User: The target is Lj965 prophage protein, from Lactobacillaceae.

Target sequence: MNLDELGTSEVYELISALKLFLNHPTLSIPTLGKYQKENVVSDTKNNIEYKLKIYRGNLNIKYSIHIRFIDTNKHLVRLCINGSRHHNNNGTCVSPNHIHIYNFHDNYIEDKAYELDKVPFDKKDELATAFDKFLDFLNIKK

Starting minibinder sequence: QSPAEMREELMVVMLTLPFYAMRGLANPSTSGRMRERDRRTLALLEVMAVLMRQSEEAEEDDAVAAGMPDSAAGDRYLRRQ

Predicted complex (target, then binder):
Amino acid sequence: MNLDELGTSEVYELISALKLFLNHPTLSIPTLGKYQKENVVSDTKNNIEYKLKIYRGNLNIKYSIHIRFIDTNKHLVRLCINGSRHHNNNGTCVSPNHIHIYNFHDNYIEDKAYELDKVPFDKKDELATAFDKFLDFLNIKK
Amino acid sequence: QSPAEMREELMVVMLTLPFYAMRGLANPSTSGRMRERDRRTLALLEVMAVLMRQSEEAEEDDAVAAGMPDSAAGDRYLRRQ
């Protein structure tokens, strides 16, 4: 599997694959304030290690959660809440509340953005709730 | 809408279905009727994954036939042979 040229079926397989935290983090996400944390998760079936990152800004308004390949530093999935509008290479534009998914086309990787109306994430979710949903979406077990 | 864009939308649907169809399996009081629905949803996911893969392979075959071996689609085809 070439992590720089994943087709859509391979992206689906990697998102859906069972992943485990390498160290069992105790996540106590504060209700307020700036917060960021990184953890390593492993897909032993495909022999891939990921960085899972949580970020919340000072104003408690915007946050993001992403998972990226350690070997290539490319994102697999990135949830953005109350960030910025995003323009995809195909001309579509999404609101500040969107999810990026790895998309290889035309010999480069785009983190293509989708509105949240078709995925289980909700802009009204606090970070802790969104994180639990993100773990389920990526099939990450604590 | 291109075949590639349709596959991407299909992928989003496939990633989302387990959230709705399999939440019942995590509930210990889930009825046999709800478990049967969840089994059928998993079977549908398998069919959708096969159709997505076949669409990718058809696009790769068309690229090779058109003489585009240096494209990403052609490169994936050659590596899979």

All structures and binding outcomes here are computational predictions, and none has been measured. What does the binder mutation P69E do?

Expert: With P69E, the modelled interaction gets weaker. Position 69 lies in a binder loop, where the mutation replaces a rigid proline with a flexible, negatively charged glutamate. Neither version is placed reliably on the target, so contacts cannot explain the difference. The starting design remains the incumbent, meaning the best so far.

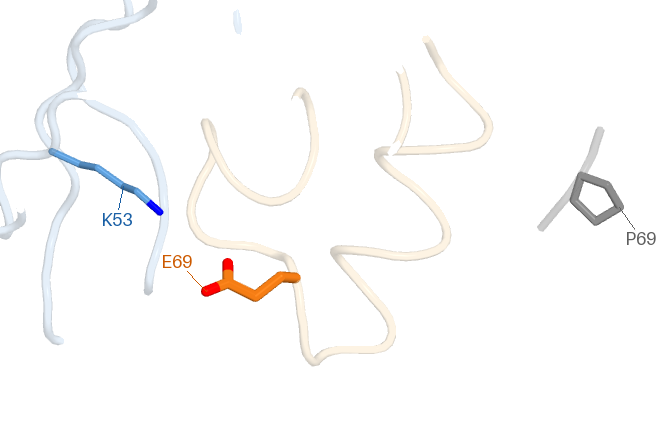
Binder mutation P69E near target K53, with the old binder laid onto the new pose, the old side chain in gray, the new one in orange and the target in blue. In every panel, a dashed line is a polar contact in that particular model; the text counts only contacts that most of the models share.

User: What about R79N, in the binder's third helix?

Expert: R79N makes essentially no difference to the prediction. It trades a long, positive side chain for a shorter, neutral amide, but the binding geometry is uncertain both before and after, so the tie says little about this position. R79 stays.

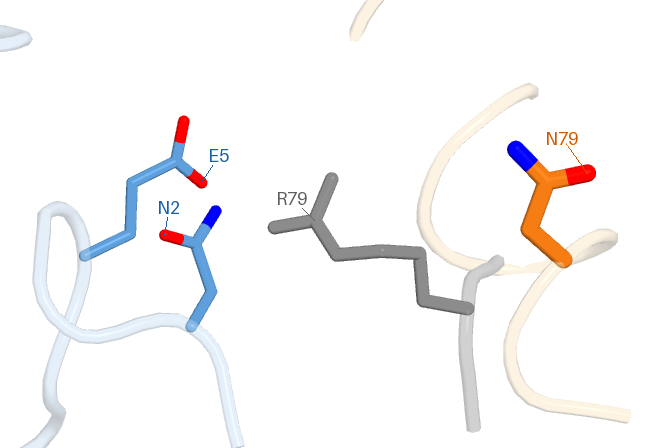
Binder mutation R79N, shown with target N2 and E5.

User: How does L45F fare?

Expert: L45F underperforms in silico. Phenylalanine keeps this site in helix 2 hydrophobic while adding a bulky ring. With no dependable pose for either design, the cause of the decline remains open, and the mutation is dropped.

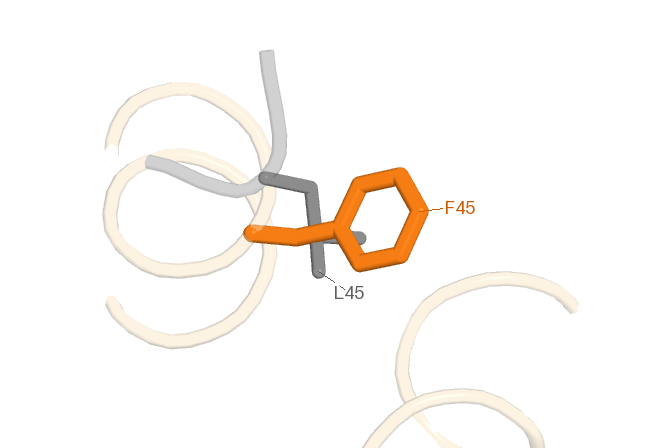
Binder mutation L45F, with the old binder laid onto the new pose and no target residue near enough to draw.

User: And R53K, in the same helix?

Expert: R53K is expected to enhance affinity. The arginine design has no well-defined placement, whereas the lysine design settles with K53 against target S9. Both residues are positive, so lysine's slimmer tip may simply fit better, though there are no reliable earlier contacts to compare. This design becomes the incumbent.

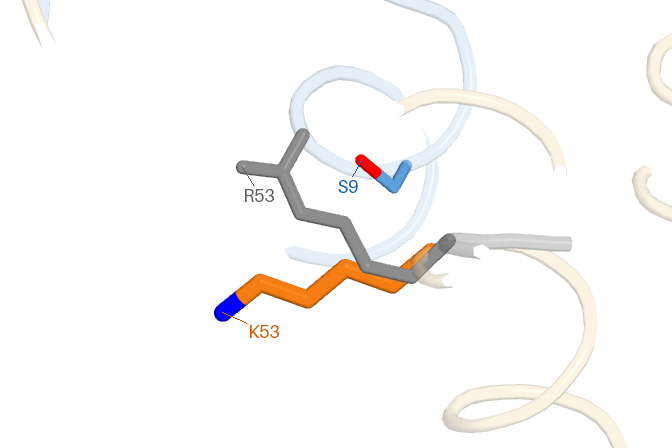
Binder mutation R53K beside target S9.

User: What happens when D75R is added?

Expert: The predicted effect of D75R is positive. In helix 3, the binder's D75 sits close to target E5, bringing like charges together. Arginine instead forms a salt bridge with E5 and a hydrogen bond to target N107. Turning repulsion into attraction probably accounts for the gain, and the incumbent now carries R53K+D75R.

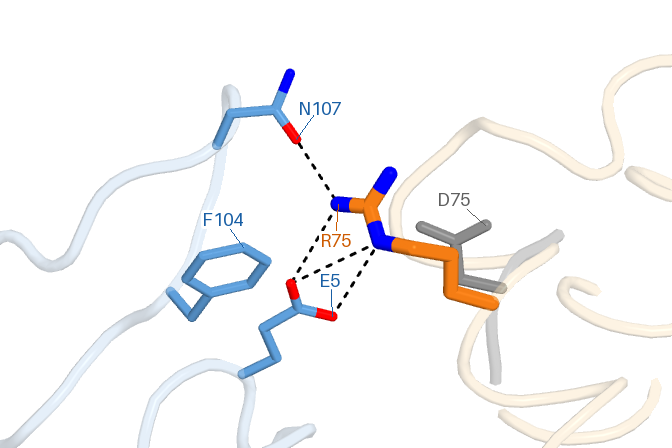
Binder mutation D75R among target E5, F104 and N107.

User: What does R76E do next door?

Expert: R76E is strongly disfavored by the calculation. The binder's R76 rests against target G7, and with glutamate there the complex no longer has a trustworthy pose. Target E5, E10 and D106 make this neighborhood acidic, so a new negative charge is plausibly repelled. The incumbent keeps R76.

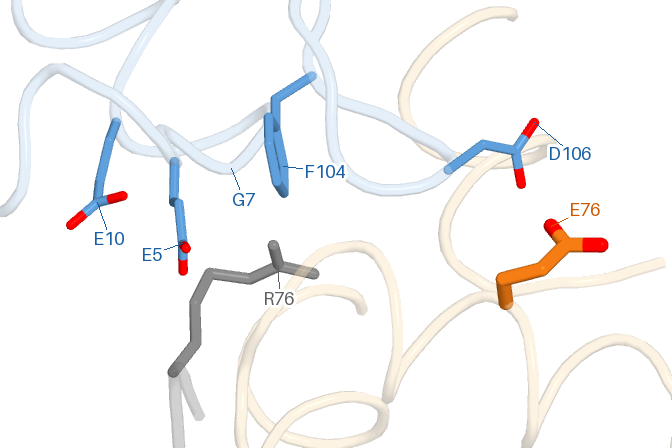
Binder mutation R76E, with the variant laid onto the earlier design's pose beside target E5, G7, E10, F104 and D106.

User: Back at position 45, how does L45G compare?

Expert: The modelled interaction gets much weaker with L45G. The binder's L45 only grazes target Y12, yet the glycine design cannot be placed with any certainty. So slight a contact hardly explains the loss. Since phenylalanine also does worse, albeit in an earlier background, leucine may be the size that supports the binder's own helical packing. It stays.

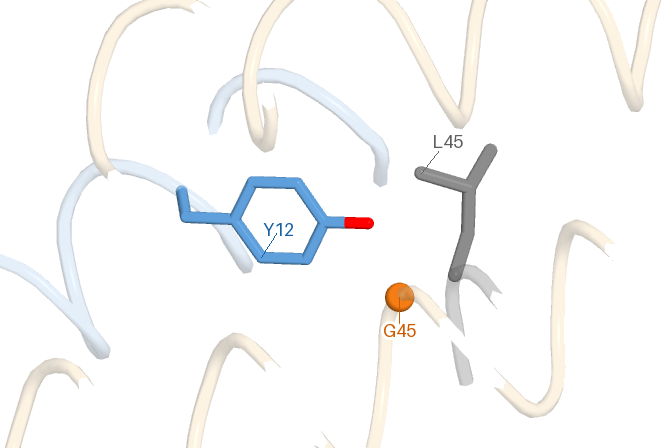
Binder mutation L45G, shown with target Y12.

User: What about F19M, in helix 1?

Expert: F19M is expected to reduce affinity sharply. The ring of binder F19 nestles against target P120, D136 and F137, while the methionine design has no settled binding mode. Methionine is also hydrophobic, but its flexible chain probably cannot replace a broad, flat ring against proline and phenylalanine. F19 is retained.

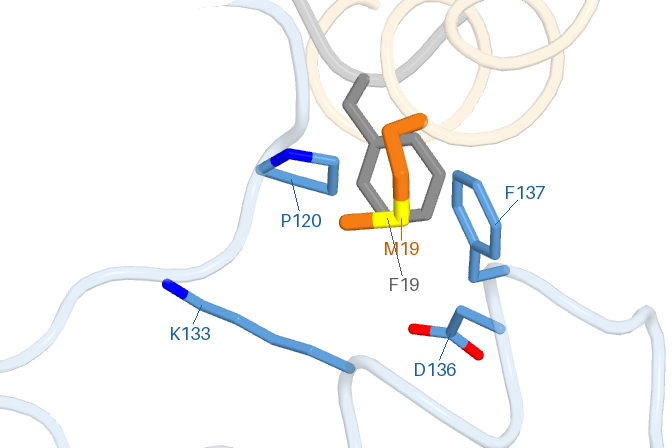
Binder mutation F19M among target P120, K133, D136 and F137.

User: And T16I, a turn away?

Expert: T16I has a large negative predicted effect. The binder's T16 hydrogen-bonds to the backbone of target K118, and with isoleucine the pose becomes unreliable. Isoleucine lacks the hydroxyl and is bulkier, so a lost bond, crowding or both could be responsible. The incumbent is unchanged.

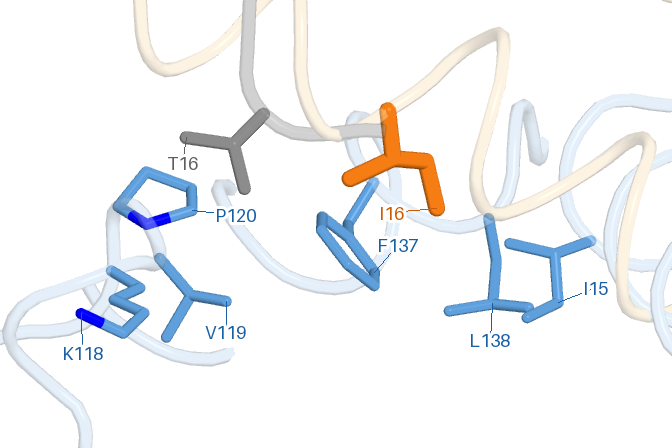
Binder mutation T16I, with the variant laid onto the earlier design's pose beside target I15, K118, V119, P120, F137 and L138.

User: How does the design with P18R do?

Expert: It outperforms the incumbent in silico by a wide margin. The binder's P18 makes no consistent target contact, whereas R18 lies against target S16 and hydrogen-bonds to its backbone. Binder T16 also gains a contact with target P120. Proline lacks the backbone NH needed for helical hydrogen bonding, so removing it may help helix 1 sit better, an effect this design cannot separate from arginine's own contacts. The incumbent becomes P18R+R53K+D75R.

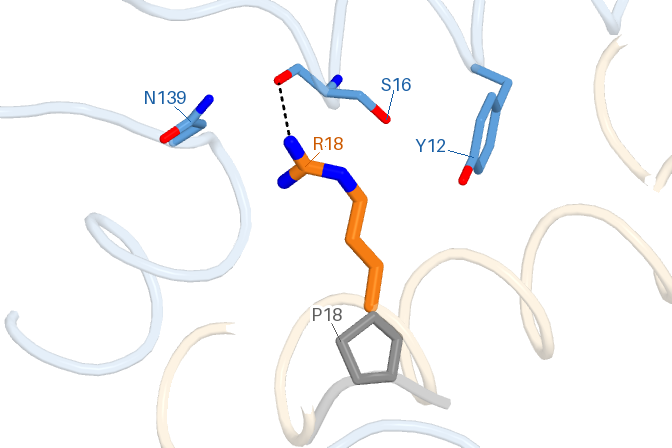
Binder mutation P18R, shown with target Y12, S16 and N139.

User: What does E8H change?

Expert: The modelled interaction holds about steady with E8H. In helix 1, binder E8 makes a hydrogen bond to target N103 and a salt bridge with K112. Histidine instead leans on target I101, N103 and Y114, hydrogen-bonding to Y114 and the backbone of Y102. Elsewhere, binder E9 picks up target Y114, while binder M11 loses target I101. The gains and losses appear to cancel, and E8 stays.

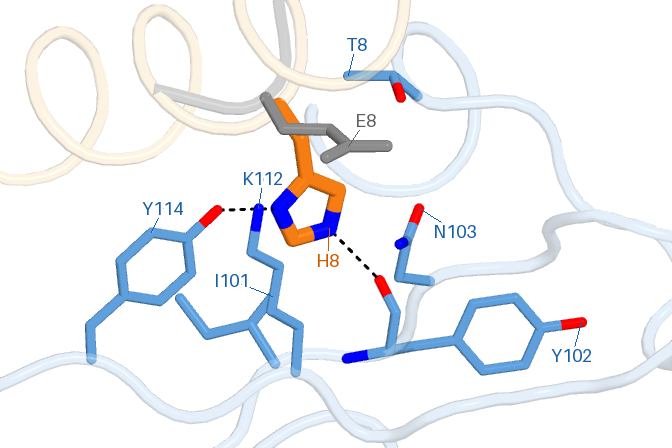
Binder mutation E8H among target T8, I101, Y102, N103, K112 and Y114.

User: And E8F at that same position?

Expert: The predicted effect of E8F is neutral too. Phenylalanine gives up glutamate's polar bonds and lies against target I101, Y102, N103 and Y114. Meanwhile, binder M11, V12 and T16 lose touch with target I101, Y114 and V119, respectively. The site seems to accept a ring, but at a cost to packing along the helix, so the mutation is not carried forward.

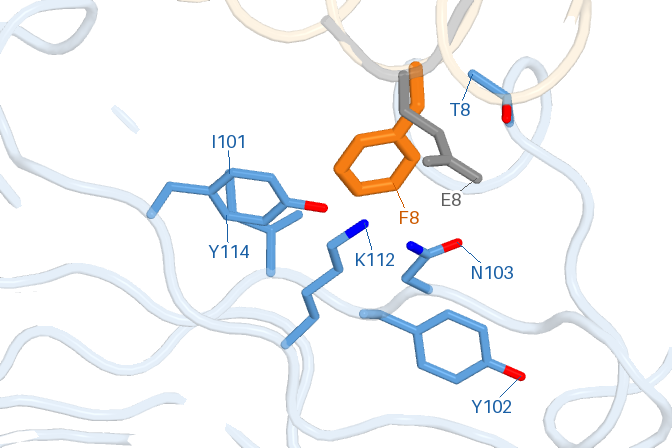
Binder mutation E8F among target T8, I101, Y102, N103, K112 and Y114.

User: What is the result for T16S?

Expert: T16S is expected to leave affinity about where it is. Serine preserves the hydrogen bond to the backbone of target K118 but loses threonine's contacts with target V119 and P120. Alongside T16I, this suggests that a small side chain with a hydroxyl matters more than the extra packing. The incumbent keeps threonine.

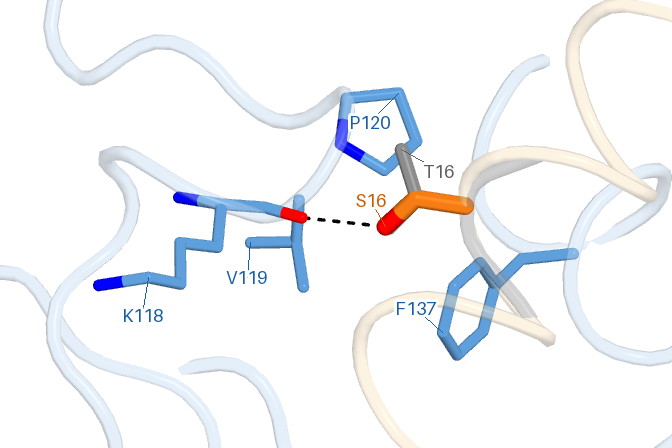
Binder mutation T16S beside target K118, V119, P120 and F137.

User: How about A49G, in helix 2?

Expert: The calculation neither favors nor disfavors A49G. Binder A49 touches target Y12, and glycine has no lasting contact with the target. That methyl group seems dispensable, perhaps because binder M11, M14, L15 and M52 also meet the tyrosine. With nothing gained, A49 remains.

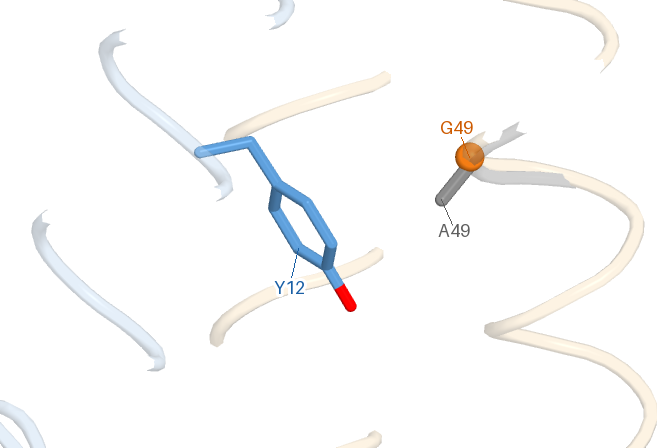
Binder mutation A49G beside target Y12.

User: What does M14E do?

Expert: M14E performs on a par with the incumbent in silico. Methionine and glutamate both contact target Y12 from this site in helix 1, glutamate presumably through the carbon portion of its side chain. Binder M52 gains a contact with target T8, while binder K53 loses its contact with target S9. The changes apparently balance, and M14 is kept.

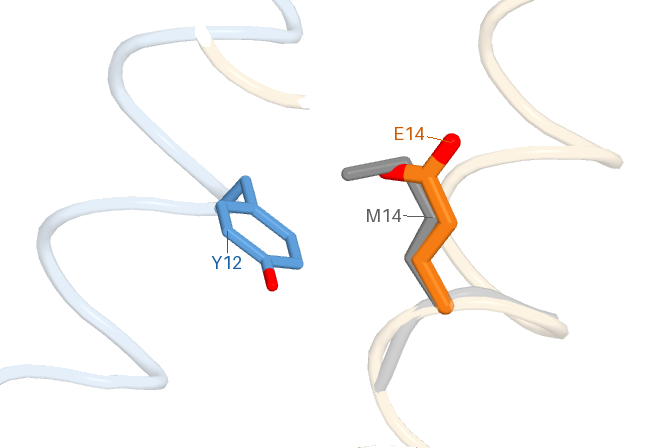
Binder mutation M14E, shown with target Y12.

User: And E56H?

Expert: E56H makes the modelled interaction weaker. From helix 2, binder E56 sits against target G7 and T8, hydrogen-bonding to the backbone of T8 and S9 and to the S9 side chain. Histidine retains only the G7 contact. Binder R7, K53 and R79 also lose their packing against target T8, S9 and N2, respectively. Target T8 and S9 begin a helix, where exposed backbone NH groups suit a carboxylate, so glutamate probably provides a cap that histidine cannot match. E56 stays.

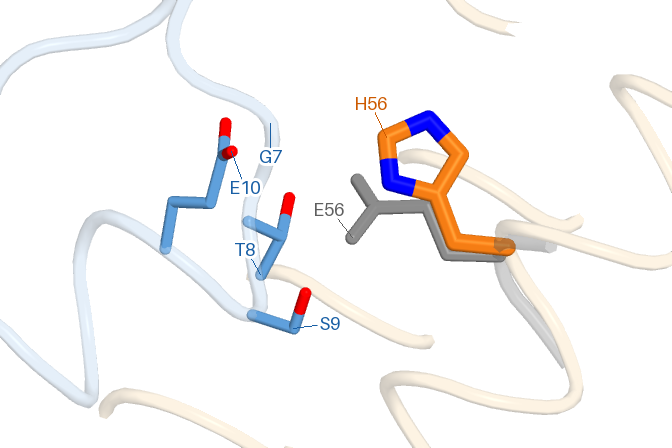
Binder mutation E56H beside target G7, T8, S9 and E10.

User: Which design comes out best overall?

Expert: P18R+R53K+D75R ranks highest. It far outperforms the starting design in silico, and its interface is predicted with confidence.

Final sequence: QSPAEMREELMVVMLTLRFYAMRGLANPSTSGRMRERDRRTLALLEVMAVLMKQSEEAEEDDAVAAGMPDSAAGRRYLRRQ

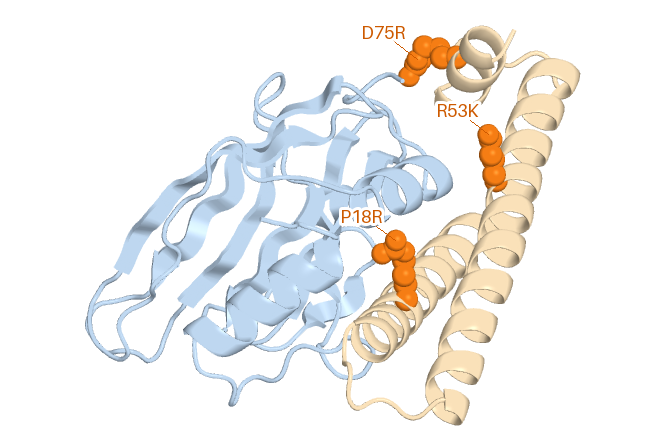
The whole final complex, with the target in pale blue, the binder in pale orange and the side chains changed by P18R+R53K+D75R as orange spheres.

User: What does this target want from a binder?

Expert: The predictions favor a largely hydrophobic face on helix 1. Binder M11 and L15 cover the area around target Y12, though neither is varied here, and position 19 prefers an aromatic ring to methionine against target P120 and F137. Beside them, the calculation favors a small hydroxyl-bearing residue at 16 for the backbone of target K118, and arginine over proline at 18, next to target S16. Binder R23, also unvaried, adds a salt bridge with target D136.

On helix 2, the favored residues are glutamate at 56, bonding to the start of the target helix at T8 and S9, lysine at 53, and leucine at 45, possibly as structural support. On helix 3, arginines at 75 and 76 suit the acidic patch around target E5, which binder R79 also reaches.

Binder positions 8, 14 and 49 tolerate the substitutions tried, without predicted benefit. The predictions argue against negative charge at 75 or 76, proline at 18, isoleucine at 16, methionine at 19, histidine at 56, and either glycine or phenylalanine at 45.